The target is a bacterial DUF1579 domain-containing protein.

Target sequence: MTGDVMGKPVVYDMLAGPTLAGAFTEIHMIDAKQPPEYEARVFIGYDDESDSIIAHWMDSFGARYSIPHGTGTLTADTIRFVVPYADGPFRDTLIYDEKGGAWQFVIEASQGDGSWKHFARYSVQPTDGRR

Starting nanobody, numbered sequentially along the chain: QVQLVESGGGSVQAGGSLRLSCAASGKLLGISYFGWFRQAPGKEREGVAALNDFFDKTYYADSVKGRFTVSLDNAKNTVYLQMNSLKPEDTALYYCAAAYIGLGAGLRPREYDYWGQGTQVTVSA

Predicted starting complex, target first:
């Protein structure tokens, strides 16, 4: 799993799978460096009645950065949610590329003028869902 | 995780200038706020100047606007505070601080996760 955060290259180990009796999918990301510079656990739930994604992002920045939660939508091959942080909304997009067999994970920050600034991108191969 | 080391403090006469430096090291990924704070004896710590490198924003206390400039050298991971036209009221222990992107830290010390040990600035009348 390779990509960048604010233009700086990163390599993460990433595991994804069902958790909490299938109520959520957990994505566990940990920096491959030793010692790791970053770790996150992201819990993504889907509410069939509202057709809504709810996401909780917990990471090594600290507990105060774990609120608020994100909300969004699922379409055919895309999960998108927005976390309304105090610095402004961050938009997370997960797109599955069936041809490449990989997820693209893109994070963007609102600039307050209707535009979005690149924050991070990852090309993600699920290790526990490997074919 | 993040270490911050200030330098450049000292004594100067009113009207003089000083430049403070803060070298940052450690796990800097996601750090976007660097701030300068000061604490005079018997007073609460207050925000002086800060920047957010991701959004290209700077923040200044009203008492220092036009006299102080905060800047960042990304290649050296070093934040600077250029202090001009110094006044006796600027006498304080000056701290460098850092925070991750997300919380809107600005000049609010409670939102900063990492702190240096401080460097003394003394301005004589």

All structures and binding changes here are computed from modelled interfaces, not measured.

The first round makes the mutation L103K in the nanobody's CDR3, and predicted binding is reduced. The leucine rests against target R64 and Y65. Lysine keeps the Y65 contact and adds a backbone hydrogen bond to target D87, but brings a positive charge close to R64. That repulsion probably explains the loss, and the starting design stays.

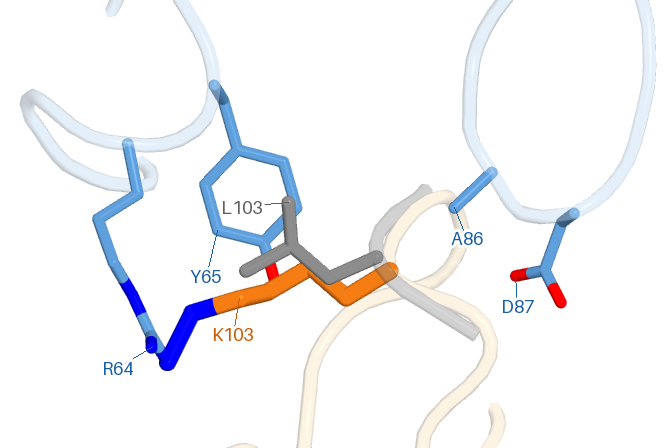
L103K beside target R64, Y65 and D87, with the old side chain gray, the new one orange and target residues blue. Only one of the repeated predictions is pictured each time, with dashes for its possible hydrogen bonds; some don't hold up in repeat predictions, and the text doesn't count them.

G30K, in CDR1, is expected to hurt. Glycine only grazes target M6 and F61, whereas lysine reaches V5, F61 and F119. However, binder K27 loses its hydrogen bond to the target's P36 backbone, and binder L29 and F54 slip off V10 and H118. A long, charged side chain may fit poorly among these nonpolar residues, and it is not kept.

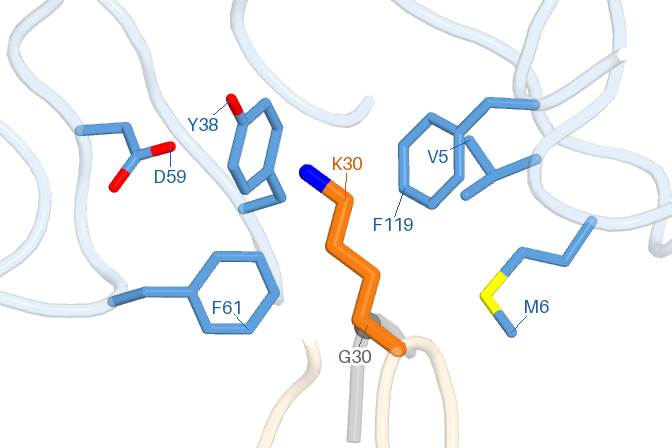
G30K with target V5, M6, F61 and F119.

With Y33S, also in CDR1, predicted binding is essentially unchanged. The tyrosine lies against target D87 and hydrogen-bonds to it, while serine makes no lasting contact. Binder L29 shifts from target V10 to K8, and binder F54 leaves H118. The tyrosine's bond thus seems dispensable, but removing it gains nothing, so Y33 remains.

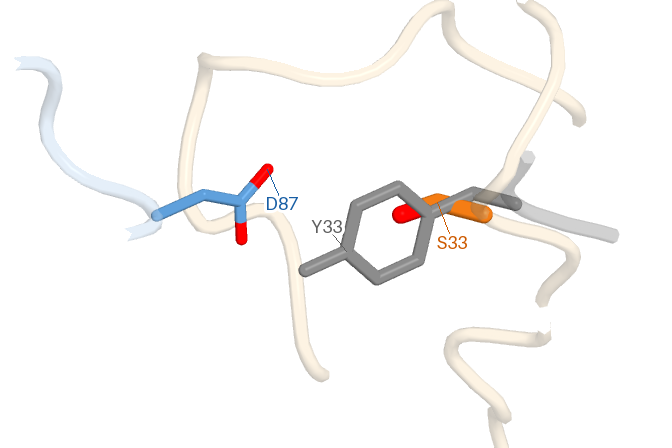
Y33S with target D87.

The CDR2 mutation F55T lowers predicted affinity. The phenyl ring covers target D87 and A109, and the shorter, more polar threonine holds on to neither. Lost surface contact is the likely cost, and the mutation is dropped.

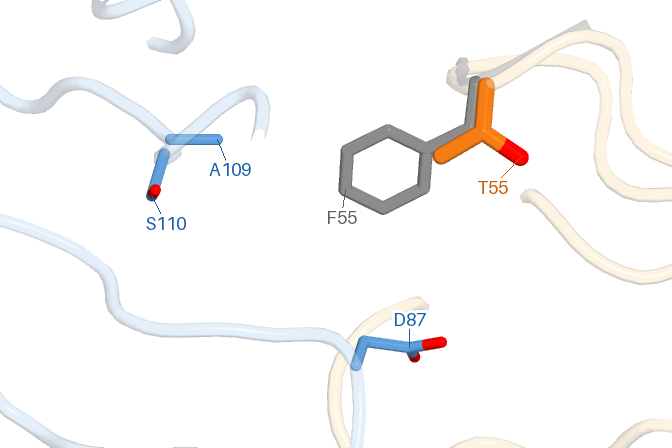
F55T with target D87, A109 and S110.

The CDR3 pair G102V/L103I underperforms in silico. Valine preserves the glycine's backbone hydrogen bonds to target A86 and D87 and adds contact with Y65, Y85 and F90. Isoleucine sits against target R64 and Y65, as leucine does, and gains a backbone bond to D87. These richer contacts do not explain the decline, and neither mutation can be blamed alone. Both are discarded.

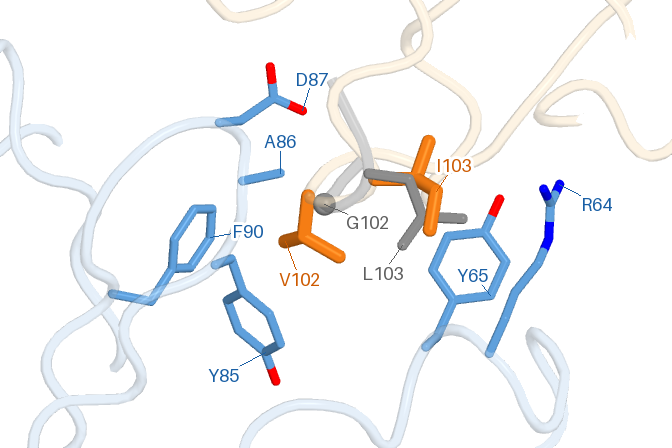
G102V/L103I with target R64, Y65, Y85, D87 and F90.

N52V, in CDR2, leaves predicted affinity about where it was. Asparagine only brushes target D87 and valine has no persistent partner, so the position appears to contribute little. N52 is retained.

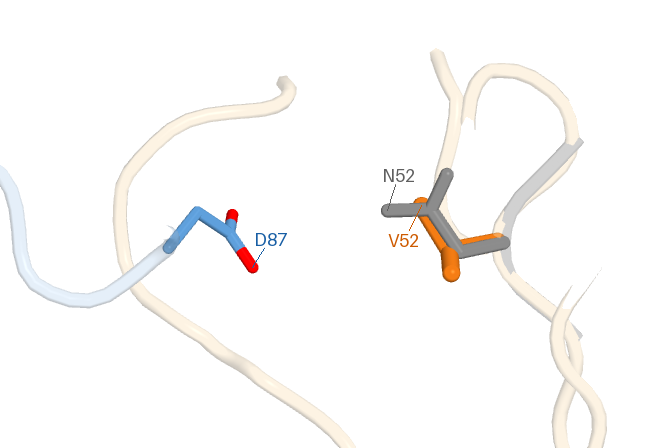
N52V with target D87.

F55L is predicted to bind about as tightly as the starting design. Leucine gives up target A109 but still leans on D87, while binder L29 and I101 pick up contacts with K8 and D87. Set beside the threonine result, this suggests that position 55 needs some nonpolar bulk, though not necessarily a ring. The phenylalanine stays.

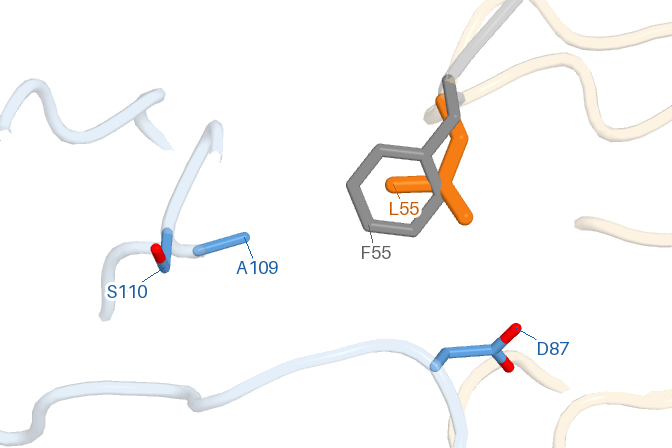
F55L with target D87, A109 and S110.

The next round combines I101P/L103G in CDR3, and predicted binding is reduced. Proline meets target F90 and F119 just as isoleucine does. Glycine gains a backbone hydrogen bond to target D87 but has no side chain to lay against R64 and Y65. That missing contact or altered loop flexibility could be responsible, and the pair is set aside.

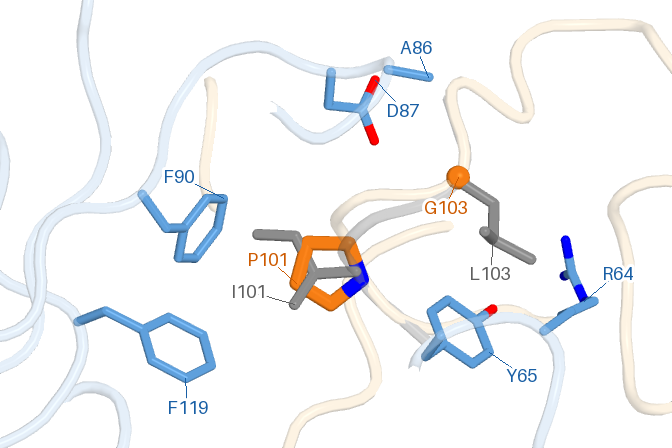
I101P/L103G with target R64, Y65, D87, F90 and F119.

A99Y/I101W, again in CDR3, is expected to hurt badly. Beforehand, the alanine just skims target Y65 and the isoleucine nestles against F90 and F119. The mutant cannot be placed reliably on the target, so its contacts are unknown. The added aromatic rings may crowd the site, and the starting design remains the best design so far.

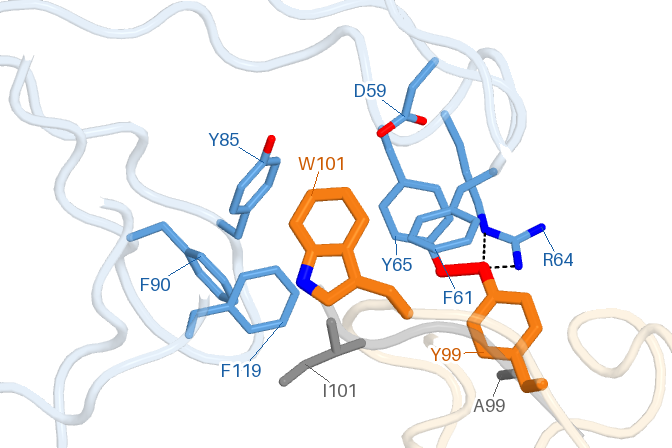
A99Y/I101W with target Y65, F90 and F119.

With S32V in CDR1, predicted binding is improved. Serine scarcely reaches target M6, while valine settles against it, a natural nonpolar match for methionine. Elsewhere, binder I101 gains contact with target D87 and binder E111 forms a backbone hydrogen bond to R64, although binder L29 and F55 lose V10 and D87. The closer fit at M6 plausibly drives the gain, and this becomes the best design so far.

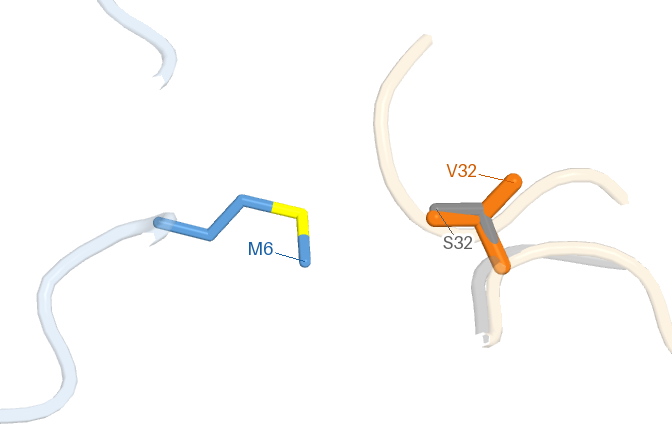
S32V with target M6.

Adding G102R/E111K in CDR3 gives a design that is predicted to bind more tightly. Arginine keeps the glycine's backbone bonds to target A86 and D87. Its long side chain runs along target F61, Y65 and Y85, hydrogen-bonds to the Y65 backbone and forms a salt bridge with D59. Lysine at 111 gives up the glutamate's salt bridge to target R64 and keeps only the backbone bond. The contacts point toward the arginine, but this round cannot separate the two mutations. Both join V32 in the best design so far.

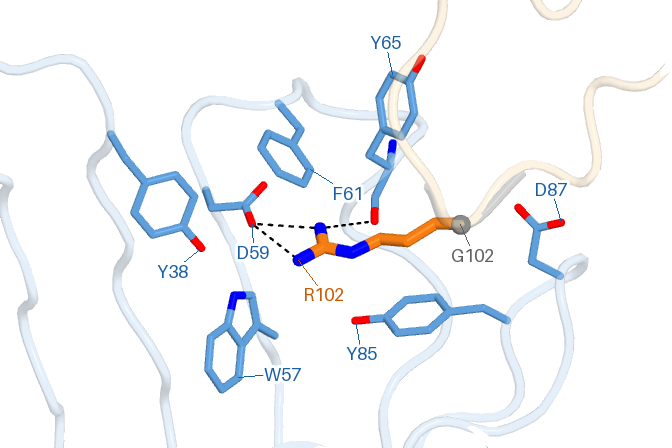
G102R with target D59, F61, Y65, Y85 and D87.

Against that design, predicted affinity is much lower for Y100L/R102V. Leucine still touches target F61 and Y65, but the tyrosine's hydrogen bond with Y65, made through the backbone, disappears. Valine contacts target Y65, Y85 and F90, yet loses the D59 salt bridge, the F61 contact and the hydrogen bonds to Y65 and D87. Either mutation could contribute, and neither is carried forward.

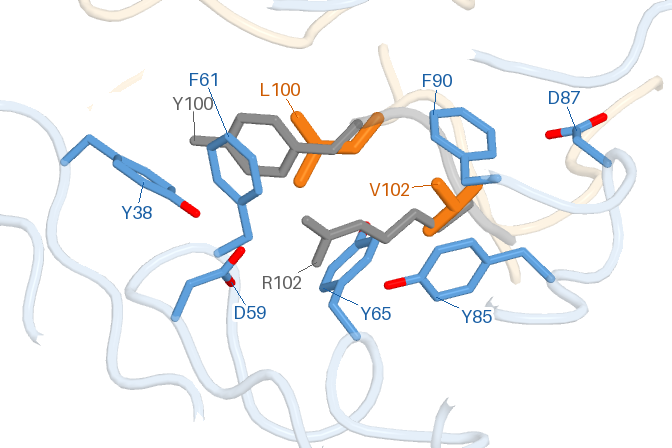
Y100L/R102V with target D59, F61, Y65, Y85 and F90.

F55H/R102L underperforms by a wide margin in silico. Histidine makes only glancing contact with target D87, A109 and S110, where phenylalanine sits against A109. Leucine at 102 lies among target Y65, Y85 and F90 and keeps the backbone bonds to A86 and D87, but cannot pair with D59. Its binder neighbours Y100 and L103 also lose hydrogen bonds, to Y65 and D87 respectively. The damage may come from both loops, and the pair is rejected.

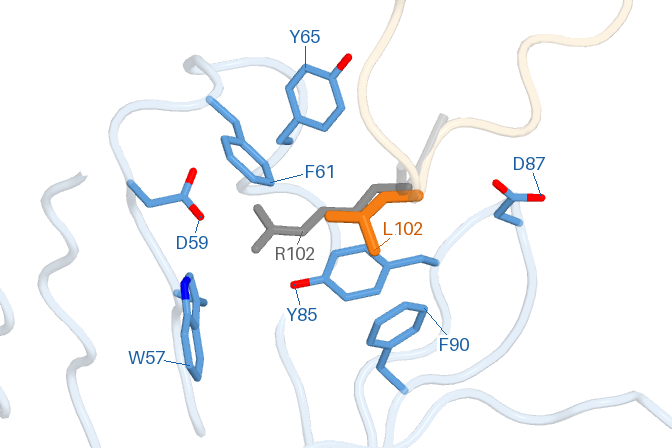
R102L with target D59, F61, Y65, Y85 and F90.

R102G/R110E is predicted to bind more weakly than the best design so far. Glycine keeps the backbone bonds to target A86 and D87 but forfeits everything the arginine side chain supplies. Position 110 bonds to target R64 through the backbone with either residue, and the glutamate forms no salt bridge. The loss at 102 is the more visible explanation, though it is not isolated here. Both arginines stay.

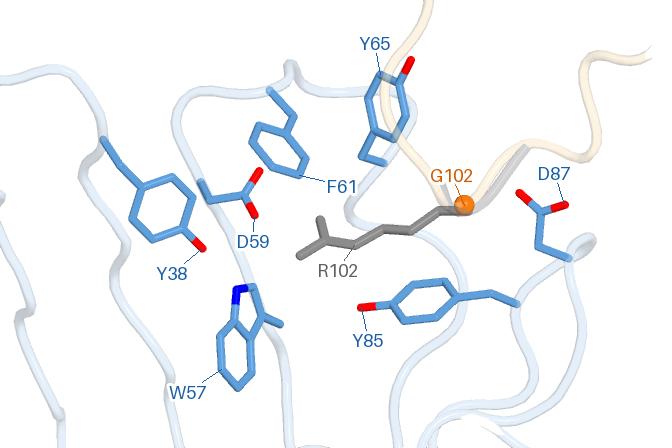
R102G with target D59, F61, Y65 and Y85.

With R102I alone, predicted binding is sharply reduced. Isoleucine touches target Y65, Y85 and F90 and holds backbone bonds to A86 and D87, but the D59 salt bridge, the F61 contact and the bond to the Y65 backbone are gone. This single mutation shows that arginine is strongly preferred to isoleucine here, and R102 is kept. Together with the valine and leucine variants, it suggests that this aromatic pocket rewards a long side chain with a charged tip, and that nonpolar filling is no substitute.

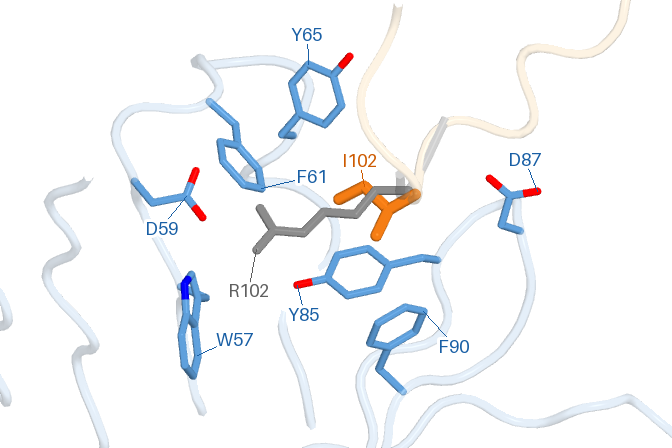
R102I with target D59, F61, Y65, Y85 and F90.

The best design overall carries S32V/G102R/E111K. It is predicted to bind far more tightly than the starting nanobody, with moderate confidence in the modelled interface.

Final sequence: QVQLVESGGGSVQAGGSLRLSCAASGKLLGIVYFGWFRQAPGKEREGVAALNDFFDKTYYADSVKGRFTVSLDNAKNTVYLQMNSLKPEDTALYYCAAAYIRLGAGLRPRKYDYWGQGTQVTVSA

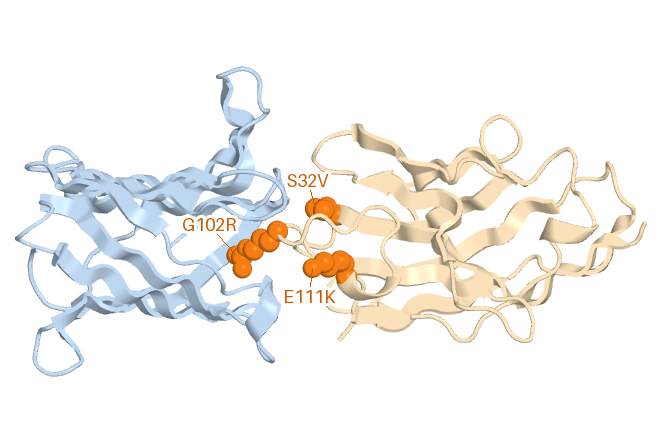
The final complex, with the target pale blue, the binder pale orange and side chains that differ from the start as orange spheres.

The predictions favor a binder anchored by CDR3, with its backbone hydrogen-bonded to target A86 and D87 and an arginine at 102 reaching past F61, Y65 and Y85 to D59. Around it, the best design places binder Y100 against target F61 and Y65, I101 against F90 and F119, and L103 against R64 and Y65, while binder D113 pairs with R64. K111 comes with the arginine, and its own value is unresolved. In the other loops, the predictions favor a small nonpolar residue at 32 facing target M6 and phenylalanine or leucine at 55. Binder F54, never varied, spans target M6, A109 and K117 to F119, whereas positions 33 and 52 tolerate the substitutions tried. The changes to avoid are lysine at 30 or 103, threonine at 55, large aromatics at 99 and 101 together, and a purely nonpolar side chain in place of R102.